A binder for this site on an Rrf2 family transcriptional regulator from Bacillota had to meet a chemically mixed surface. Arginines and lysines lay beside hydrophobic side chains and a stretch rich in glycine and serine, so any polar group that gave up water on binding needed a suitable partner. All structures and effects on binding described here were computed, not measured.

Target sequence: MKLTNATEQALAIMALLSTQEKDVPVSSIAIYQKLSVSSSYIRKLLRKLVVSNIIEGVSGNNGGFYIKKDLSEITLLNIVEAIEEPFHSFPKIGVLERAFSDFTEIAQTGDKQIADCFAKADRKWNEELGRITVKDILSDVFREYGEIPHRNWNDFIEDEGSVQC

The starting design, an 88-residue minibinder: MSEKDKKAKELLKRYLIFYEIEFEEDAEEGGEGAEEALEKIERFKKFLESDTPLTEEFLEEFLEFLEEIDDDDDIEELLRFLRRFKQQ

Predicted structure:
């Protein structure tokens, strides 16, 4: 199984929010314009991140989205789990049980042993992504700049008219 | 209020803050119906901020609201969760 494009887009959202001016929420308009995706699609990703408690929302004047947690508290696994359906690399569709119906208990034992092997691999994949934080990634990306830059992404919303269409 | 109720309320609050932001943006753009949605959201917020345990009546009203405003597959998971929660 492979991750969907939504995971990369969620990481882009996290990068925008991580480089946002302190204490200034980012509107969804600024986000979808910057990522060049539809407003409905970006709102779906924002919902998943808010519901999973990875980012927070603030209503009212100058409301929007922001990251409250320390970037070292947010792992790649947190983001993947918020965006992707539960990951099970081995699908069990009953092929062995059907093929060896005369030996049902043996077939069931074999299915479980195979599933357990893949479950162990799935756990290692999760352990690795759970060790990598947003801070780790941004620190590596911005190493040559000395610090993570910040700006107000809301300043890049088009001023001449609505971009809703 | 039980620990189960507290966790469910916190989840529902995160959904509400997201939709509140979304409808506020829609209202600023002249969207019809956004003000009515925001009025319902305010009532849900007051209930969720109280110490009153979740009731079947509240959950039914909340489910109807979500189905009215959002037809996304991702909402189906919340709907299934709330239906199971109601039966306990």
């Amino acid at each position: 199984m492979k991750l969907t494009n939504a995971t990369e887009q969620a990481l882009a959202i996290m990068a925008l929010l991580s480089t946002q001016e302190k204490d200034v929420p980012v509107s969804s308009i600024a986000i979808y314009q910057k990522l060049s995706v539809s407003s409905s699609y970006i709102r779906k990703l924002l919902r998943k991140l808010v519901v999973s408690n990875i980012i927070e929302g603030v209503s009212g004047n100058n409301g929007g989205f922001y990251i409250k947690k320390d970037l070292s508290e947010i792992t790649l696994l947190n983001i993947v789990e918020a965006i992707e359906e539960p990951f099970h690399s081995f699908p069990k569709i009953g092929v062995l049980e059907r093929a060896f119906s005369d030996f049902t208990e043996i077939a069931q034992t074999g299915d479980k042993q195979i599933a357990d092997c893949f479950a162990k691999a799935d756990r290692k994949w999760n352990e690795e992504l759970g060790r990598i934080t947003v801070k780790d990634i941004l620190s590596d990306v911005f190493r040559e700049y000395g610090e993570i830059p910040h700006r107000n992404w809301n300043d890049f919303i088009e001023d001449e008219g609505s971009v809703q269409c | 209020m039980s620990e189960k109720d507290k966790k469910a309320k916190e989840l529902l609050k995160r959904y509400l803050i997201f939709y509140e932001i979304e409808f506020e943006e829609d209202a600023e753009e002249g969207g019809e119906g956004a003000e009515e949605a925001l009025e319902k959201i305010e009532r849900f917020k007051k209930f969720l901020e109280s110490d009153t345990p979740l009731t079947e009546e509240f959950l039914e009203e909340f489910l109807e609201f979500l189905e009215e405003i959002d037809d996304d597959d991702d909402i189906e998971e919340l709907l299934r969760f709330l239906r199971r929660f109601k039966q306990q």

The binder faced the site with its first helix and an acidic loop. Mutations always refer to the binder, and each trial was built on and compared with the running best, initially the starting design.

## Trial 1: I17Q

Per the model, I17Q probably lowered affinity sharply. Ile17, in the first helix, had lain against the target's Gly57, Val58 and Ser59. Glutamine kept only Gly57, hydrogen bonding to its backbone, and the binder's Glu25 and Asp26 lost their salt bridges to target Arg43. The new bond apparently could not replace broad nonpolar coverage.

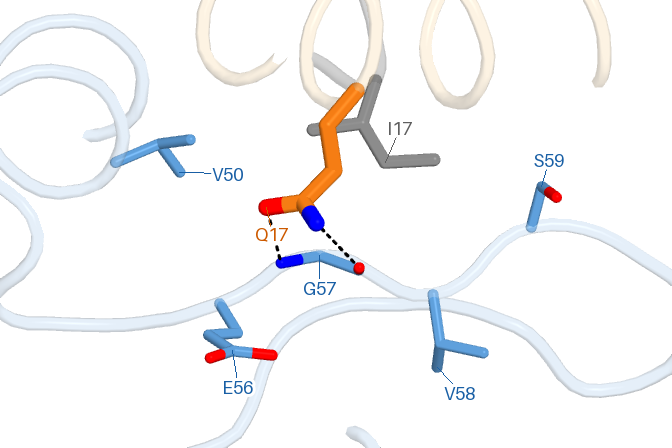
I17Q near target Gly57, Val58 and Ser59, with the old side chain gray, the new one orange and target residues blue. The close-ups each come from a single predicted structure, whose polar contacts are dashed; the text counts only contacts that most of the models share.

## Trial 2: F18D/E22D

F18D/E22D left a much weaker predicted binder. Phe18 had nestled among the target's Arg43, Leu46, Arg47 and Phe65, while Glu22 paired with Arg43. The mutant could not be placed reliably. Putting a charge in a largely hydrophobic pocket was a plausible cause, though the mutations were not separated.

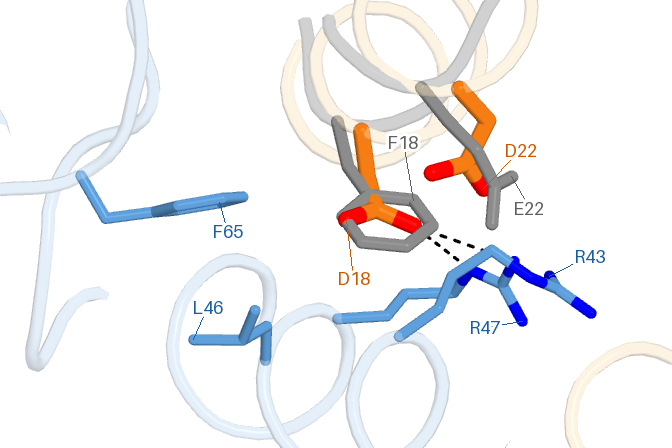
F18D/E22D with target Arg43, Leu46, Arg47 and Phe65.

## Trial 3: I17Q/D26Y

The model said I17Q/D26Y weakened the interface. Gln17 again reached only target Gly57, and Tyr26 found no lasting partner. Target Arg43 lost the binder's Asp26 and Glu25 but gained its Asp70. The contacts did not clearly explain why the drop was milder than with I17Q alone.

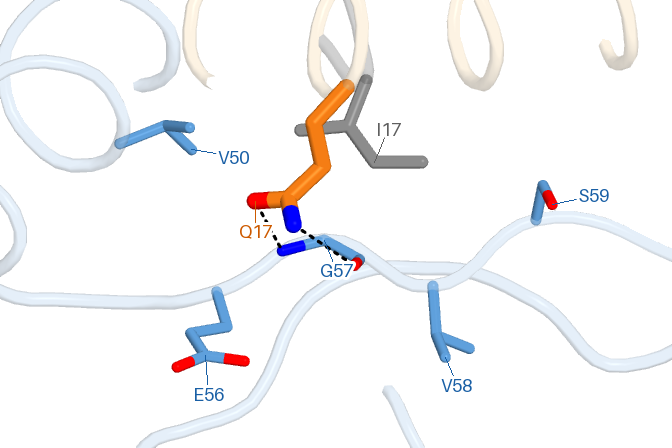
I17Q beside target Gly57, Val58 and Ser59.

## Trial 4: F18Y/L78F

With F18Y/L78F included, the binder was expected to track the running best closely. Tyr18 kept the pocket contacts and added a hydrogen bond to the backbone of target Arg43, suggesting that either aromatic ring fitted. Position 78, in the fourth helix, had no steady contact before or after. Salt bridges from Glu22 to target Arg43 and Asp72 to target Lys44 disappeared. Neither mutation was kept.

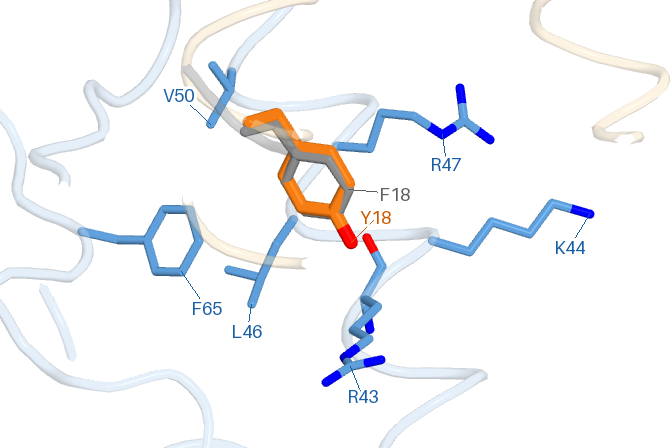
F18Y among target Arg43, Leu46, Arg47 and Phe65.

## Trial 5: Y15D

For Y15D, the predicted call was greatly reduced binding. Tyr15 had rested on target Val51. Aspartate still touched it and paired with target Arg47, which also gained a hydrogen bond from the binder's Tyr19 but lost its Asp72. The binder's Arg14 and Ile17 lost packing against target Val51 and Ser59, respectively. The new salt bridge seemed to displace an existing one while loosening the helix.

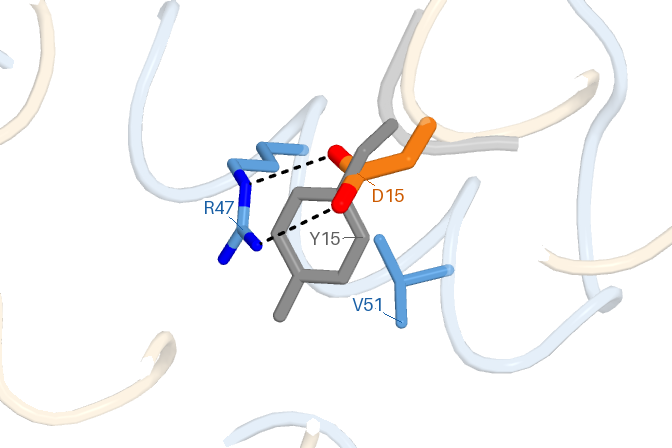
Y15D beside target Arg47 and Val51.

## Trial 6: E24Q

According to the model, E24Q probably did not alter affinity. Like glutamate, glutamine leaned on target Ser59 and hydrogen bonded to the backbone of Gly60, so the charge appeared dispensable. The running best kept Glu24.

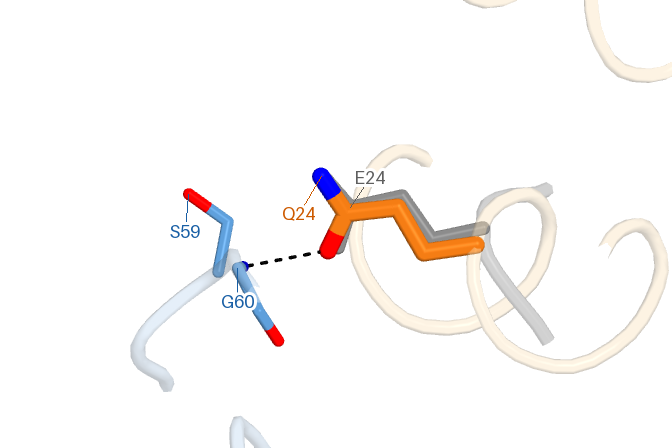
E24Q beside target Ser59 and Gly60.

## Trial 7: E29K

E29K left an about equally good binder in the prediction and was not kept. Glu29, in the first helix, had no steady target contact. Lysine brought a like charge near target Arg43, and the binder's Asp72 lost target Lys44, at no evident net cost.

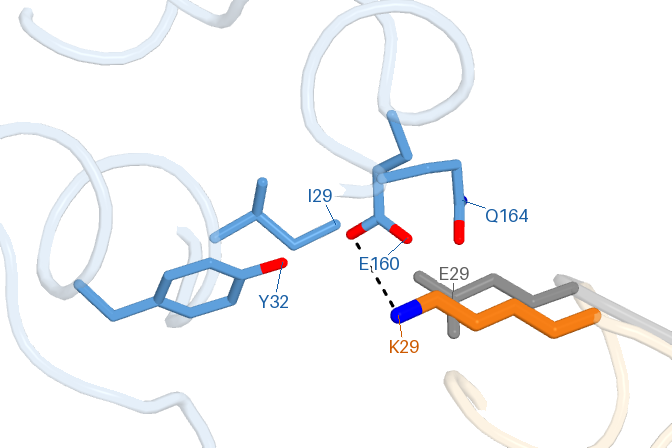
E29K with target Ile29, Tyr32, Glu160 and Gln164.

## Trial 8: E24S

The model indicated that E24S weakened the interface. Serine held neither target Ser59 nor Gly60, and the binder also lost Ile17's contact with Ser59 and Glu25's salt bridge to target Arg43. Since glutamine had been tolerated, serine was probably too short.

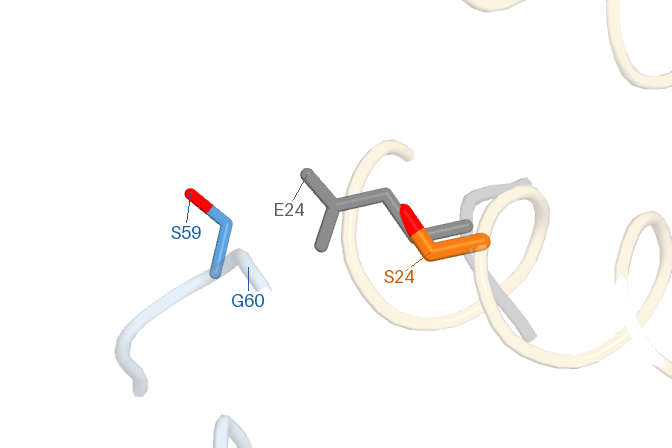
E24S with target Ser59 and Gly60.

## Trial 9: E22D/E24D

Carrying E22D/E24D, the binder was predicted to underperform the running best. Asp22 preserved glutamate's contacts with target Arg43. Asp24 still bonded to the target's Gly60 backbone but no longer lay against Ser59, and the same Ile17 and Glu25 contacts vanished as with E24S. That resemblance pointed to lost reach at position 24, without isolating it.

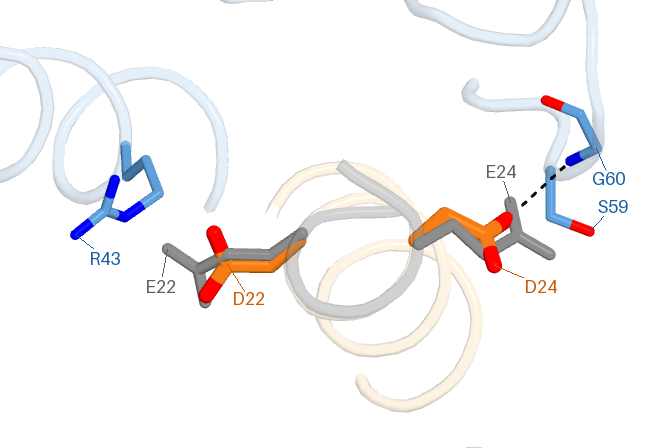
E22D/E24D with target Arg43, Ser59 and Gly60.

## Trial 10: R14K/I17Q

The predicted call on R14K/I17Q was a steep fall in binding. Arg14, in the first helix, had spanned target Val50, Val51 and Asn53 and hydrogen bonded to the Val51 backbone. Lysine lost Val50 and bonded to Asn53 instead, while Gln17 again kept only target Gly57. I17Q alone had been similarly costly, so lysine's share was unknown.

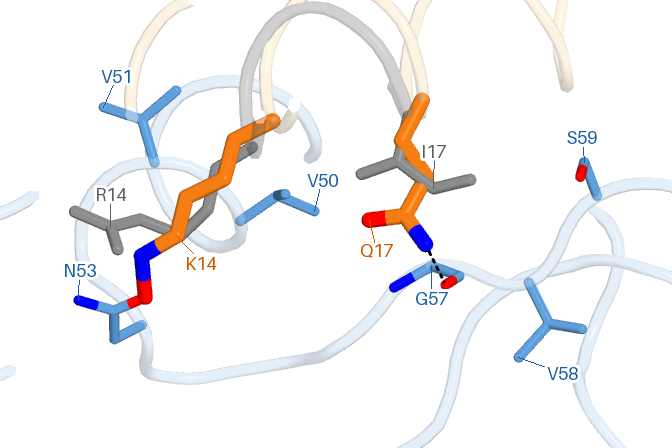
R14K/I17Q with target Val50, Val51, Asn53 and Gly57 through Ser59.

## Trial 11: I17F/E24H

Per the model, I17F/E24H probably cut affinity severely, and no dependable bound arrangement emerged. The original side chains had both touched target Ser59. Rigid rings may have fitted poorly along that stretch, but either mutation could have been responsible.

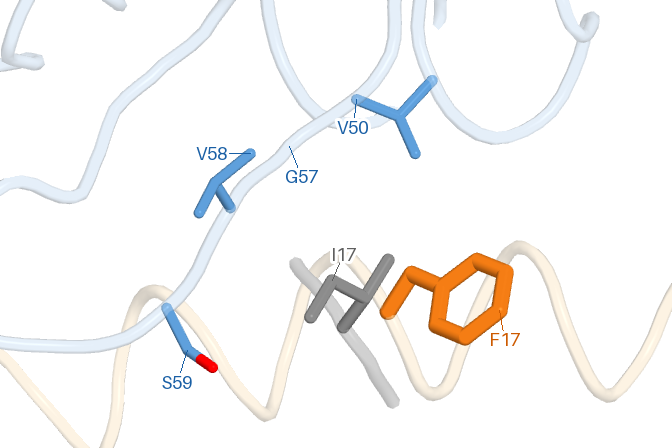
I17F near target Val50, Gly57, Val58 and Ser59.

## Trial 12: R14M/D26Y

R14M/D26Y made for a far weaker modelled binder. Met14 touched target Val51 and Asn53 but lost Val50 and the backbone hydrogen bond, which its side chain could not donate. Tyr26 gave up the salt bridge to target Arg43, as did the binder's Glu25. Target Arg47 exchanged the binder's Asp72 for Tyr19. Losses at either mutated position could have contributed.

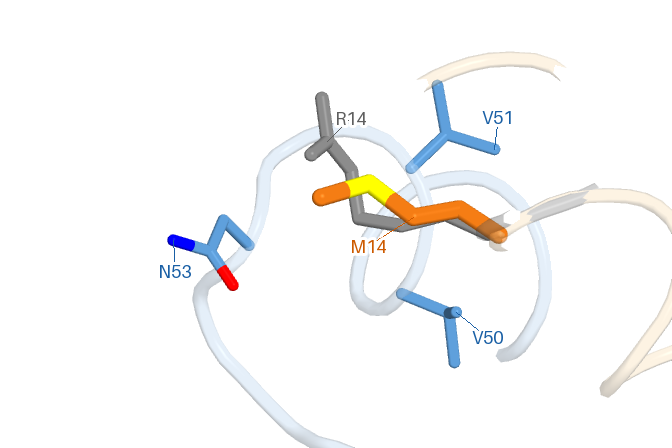
R14M beside target Val50, Val51 and Asn53.

## Trial 13: F23L

The model said F23L strengthened the interface, and this design became the running best. Neither phenylalanine nor leucine at this first-helix position made steady contact with the target, so contacts did not explain the gain. An effect on the binder's own packing was one possibility.

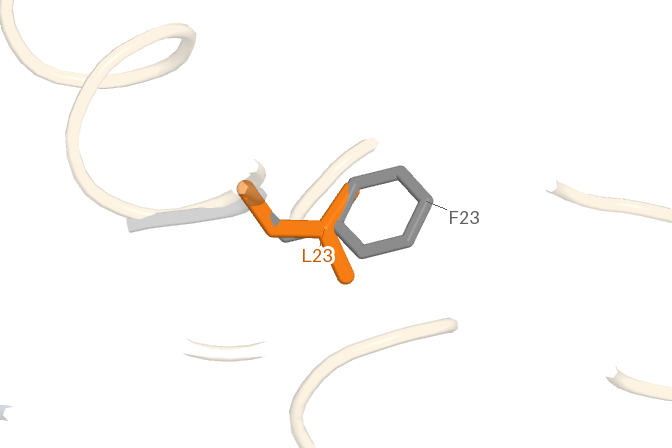
F23L, with no target residue close enough to be drawn.

## Trial 14: E22M/I75N

With E22M/I75N added, the binder was predicted to outbind the running best, and both mutations were carried forward alongside F23L. In the F23L design, Glu22 had touched target Arg43 without a salt bridge. Methionine kept that contact and reached target Phe65, plausibly extending the hydrophobic patch. In the loop, Ile75 had lacked a partner, whereas Asn75 hydrogen bonded to target Arg47, which also gained a salt bridge from the binder's Asp73. The credit could not be divided between the mutations.

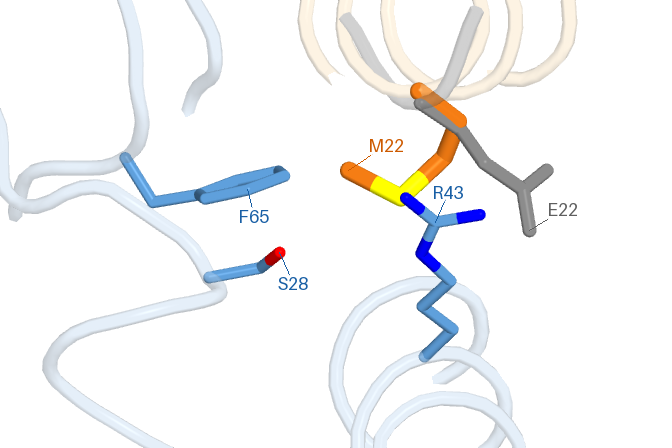
E22M with target Ser28, Arg43 and Phe65.

## Trial 15: R80Q

The predicted call for R80Q was essentially unchanged binding, and it was not kept. Arg80, in the fourth helix, had paired with target Glu85. Glutamine lost that link, and the binder's Asp73 lost target Arg47. These salt bridges apparently contributed little, perhaps because water competed for the charges.

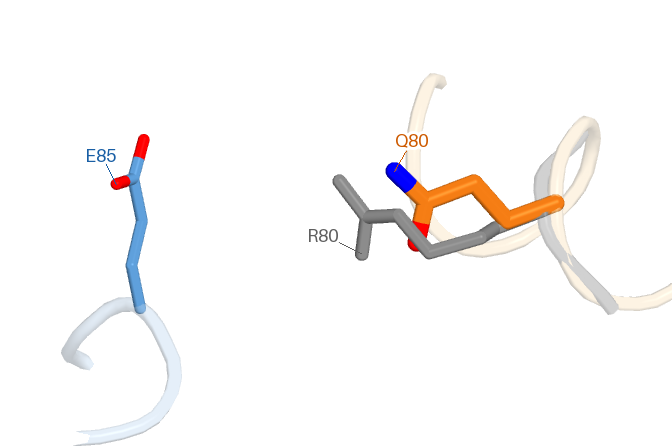
R80Q near target Glu85.

## Trial 16: F18N

According to the model, F18N probably lowered affinity. Asparagine touched target Arg47 and Val50 but gave up Arg43, Leu46 and Phe65. The binder's Ile21, Met22 and Asn75 also lost contacts with target Ser59, Phe65 and Arg47, respectively. A small polar group seemed unable to fill the pocket or support its neighbours as the rings had.

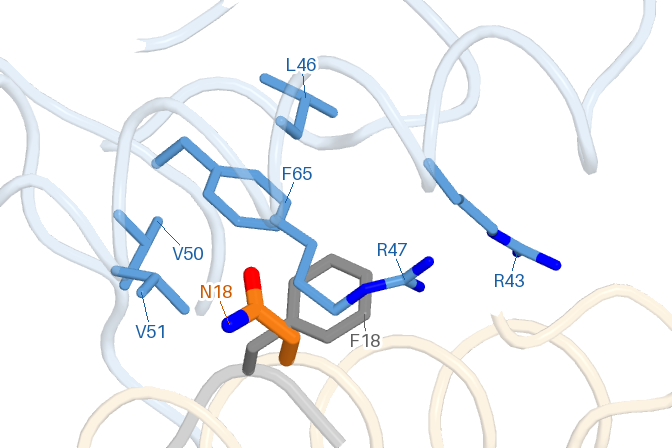
F18N among target Arg43, Leu46, Arg47, Val50 and Phe65.

## Trial 17: F18G/E20R

F18G/E20R left a far weaker predicted binder with no reliable placement. Glycine removed the ring from the pocket and could have destabilized the helix, while arginine replaced Glu20, which had hydrogen bonded to target Ser59. Either change might have done the damage.

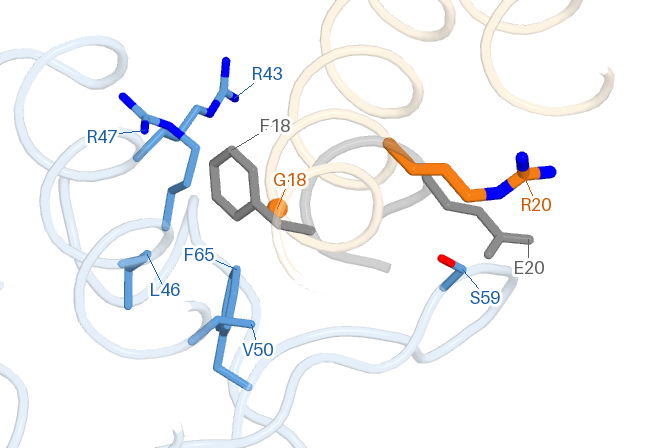
F18G/E20R with target Arg43, Leu46, Arg47, Ser59 and Phe65.

## The design and its target

The best design overall, from trial 14, carried E22M/F23L/I75N. It had a confidently modelled interface and was predicted to bind far better than the start.

Final sequence: MSEKDKKAKELLKRYLIFYEIMLEEDAEEGGEGAEEALEKIERFKKFLESDTPLTEEFLEEFLEFLEEIDDDDDNEELLRFLRRFKQQ

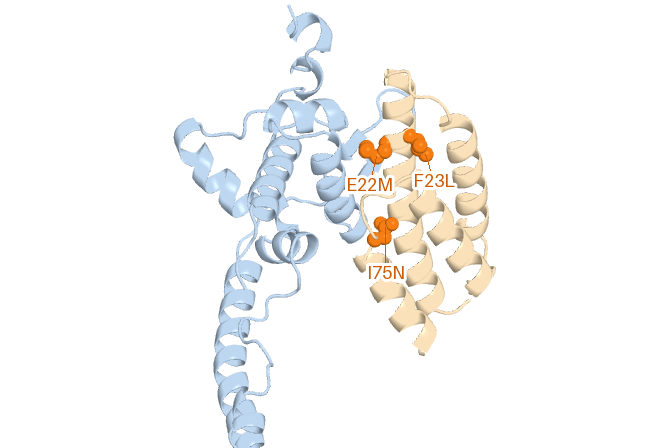
The whole final complex, with the target pale blue, the binder pale orange and side chains that differ from the start as orange spheres.

The predictions favored a hydrophobic centre on the binder's first helix: an aromatic ring at 18 against target Leu46, Phe65 and the stems of Arg43 and Arg47, isoleucine at 17 along target Gly57 through Ser59, and tyrosine at 15 over target Val51. Position 24 wanted the reach of glutamate or glutamine toward target Ser59 and Gly60. Leucine was preferred at 23, and Met22 with Asn75 was favored as a pair. The binder's Arg14, Glu20, Ile21, Glu25 and Asp26 also held the modelled interface, though none was tested alone.

The predictions argued against glutamine at 17, aspartate at 15, small or polar replacements for the ring at 18, and short side chains at 24. Charges at 29 and 80 mattered little, and a new hydrogen bond or salt bridge did not make up for lost packing at the centre.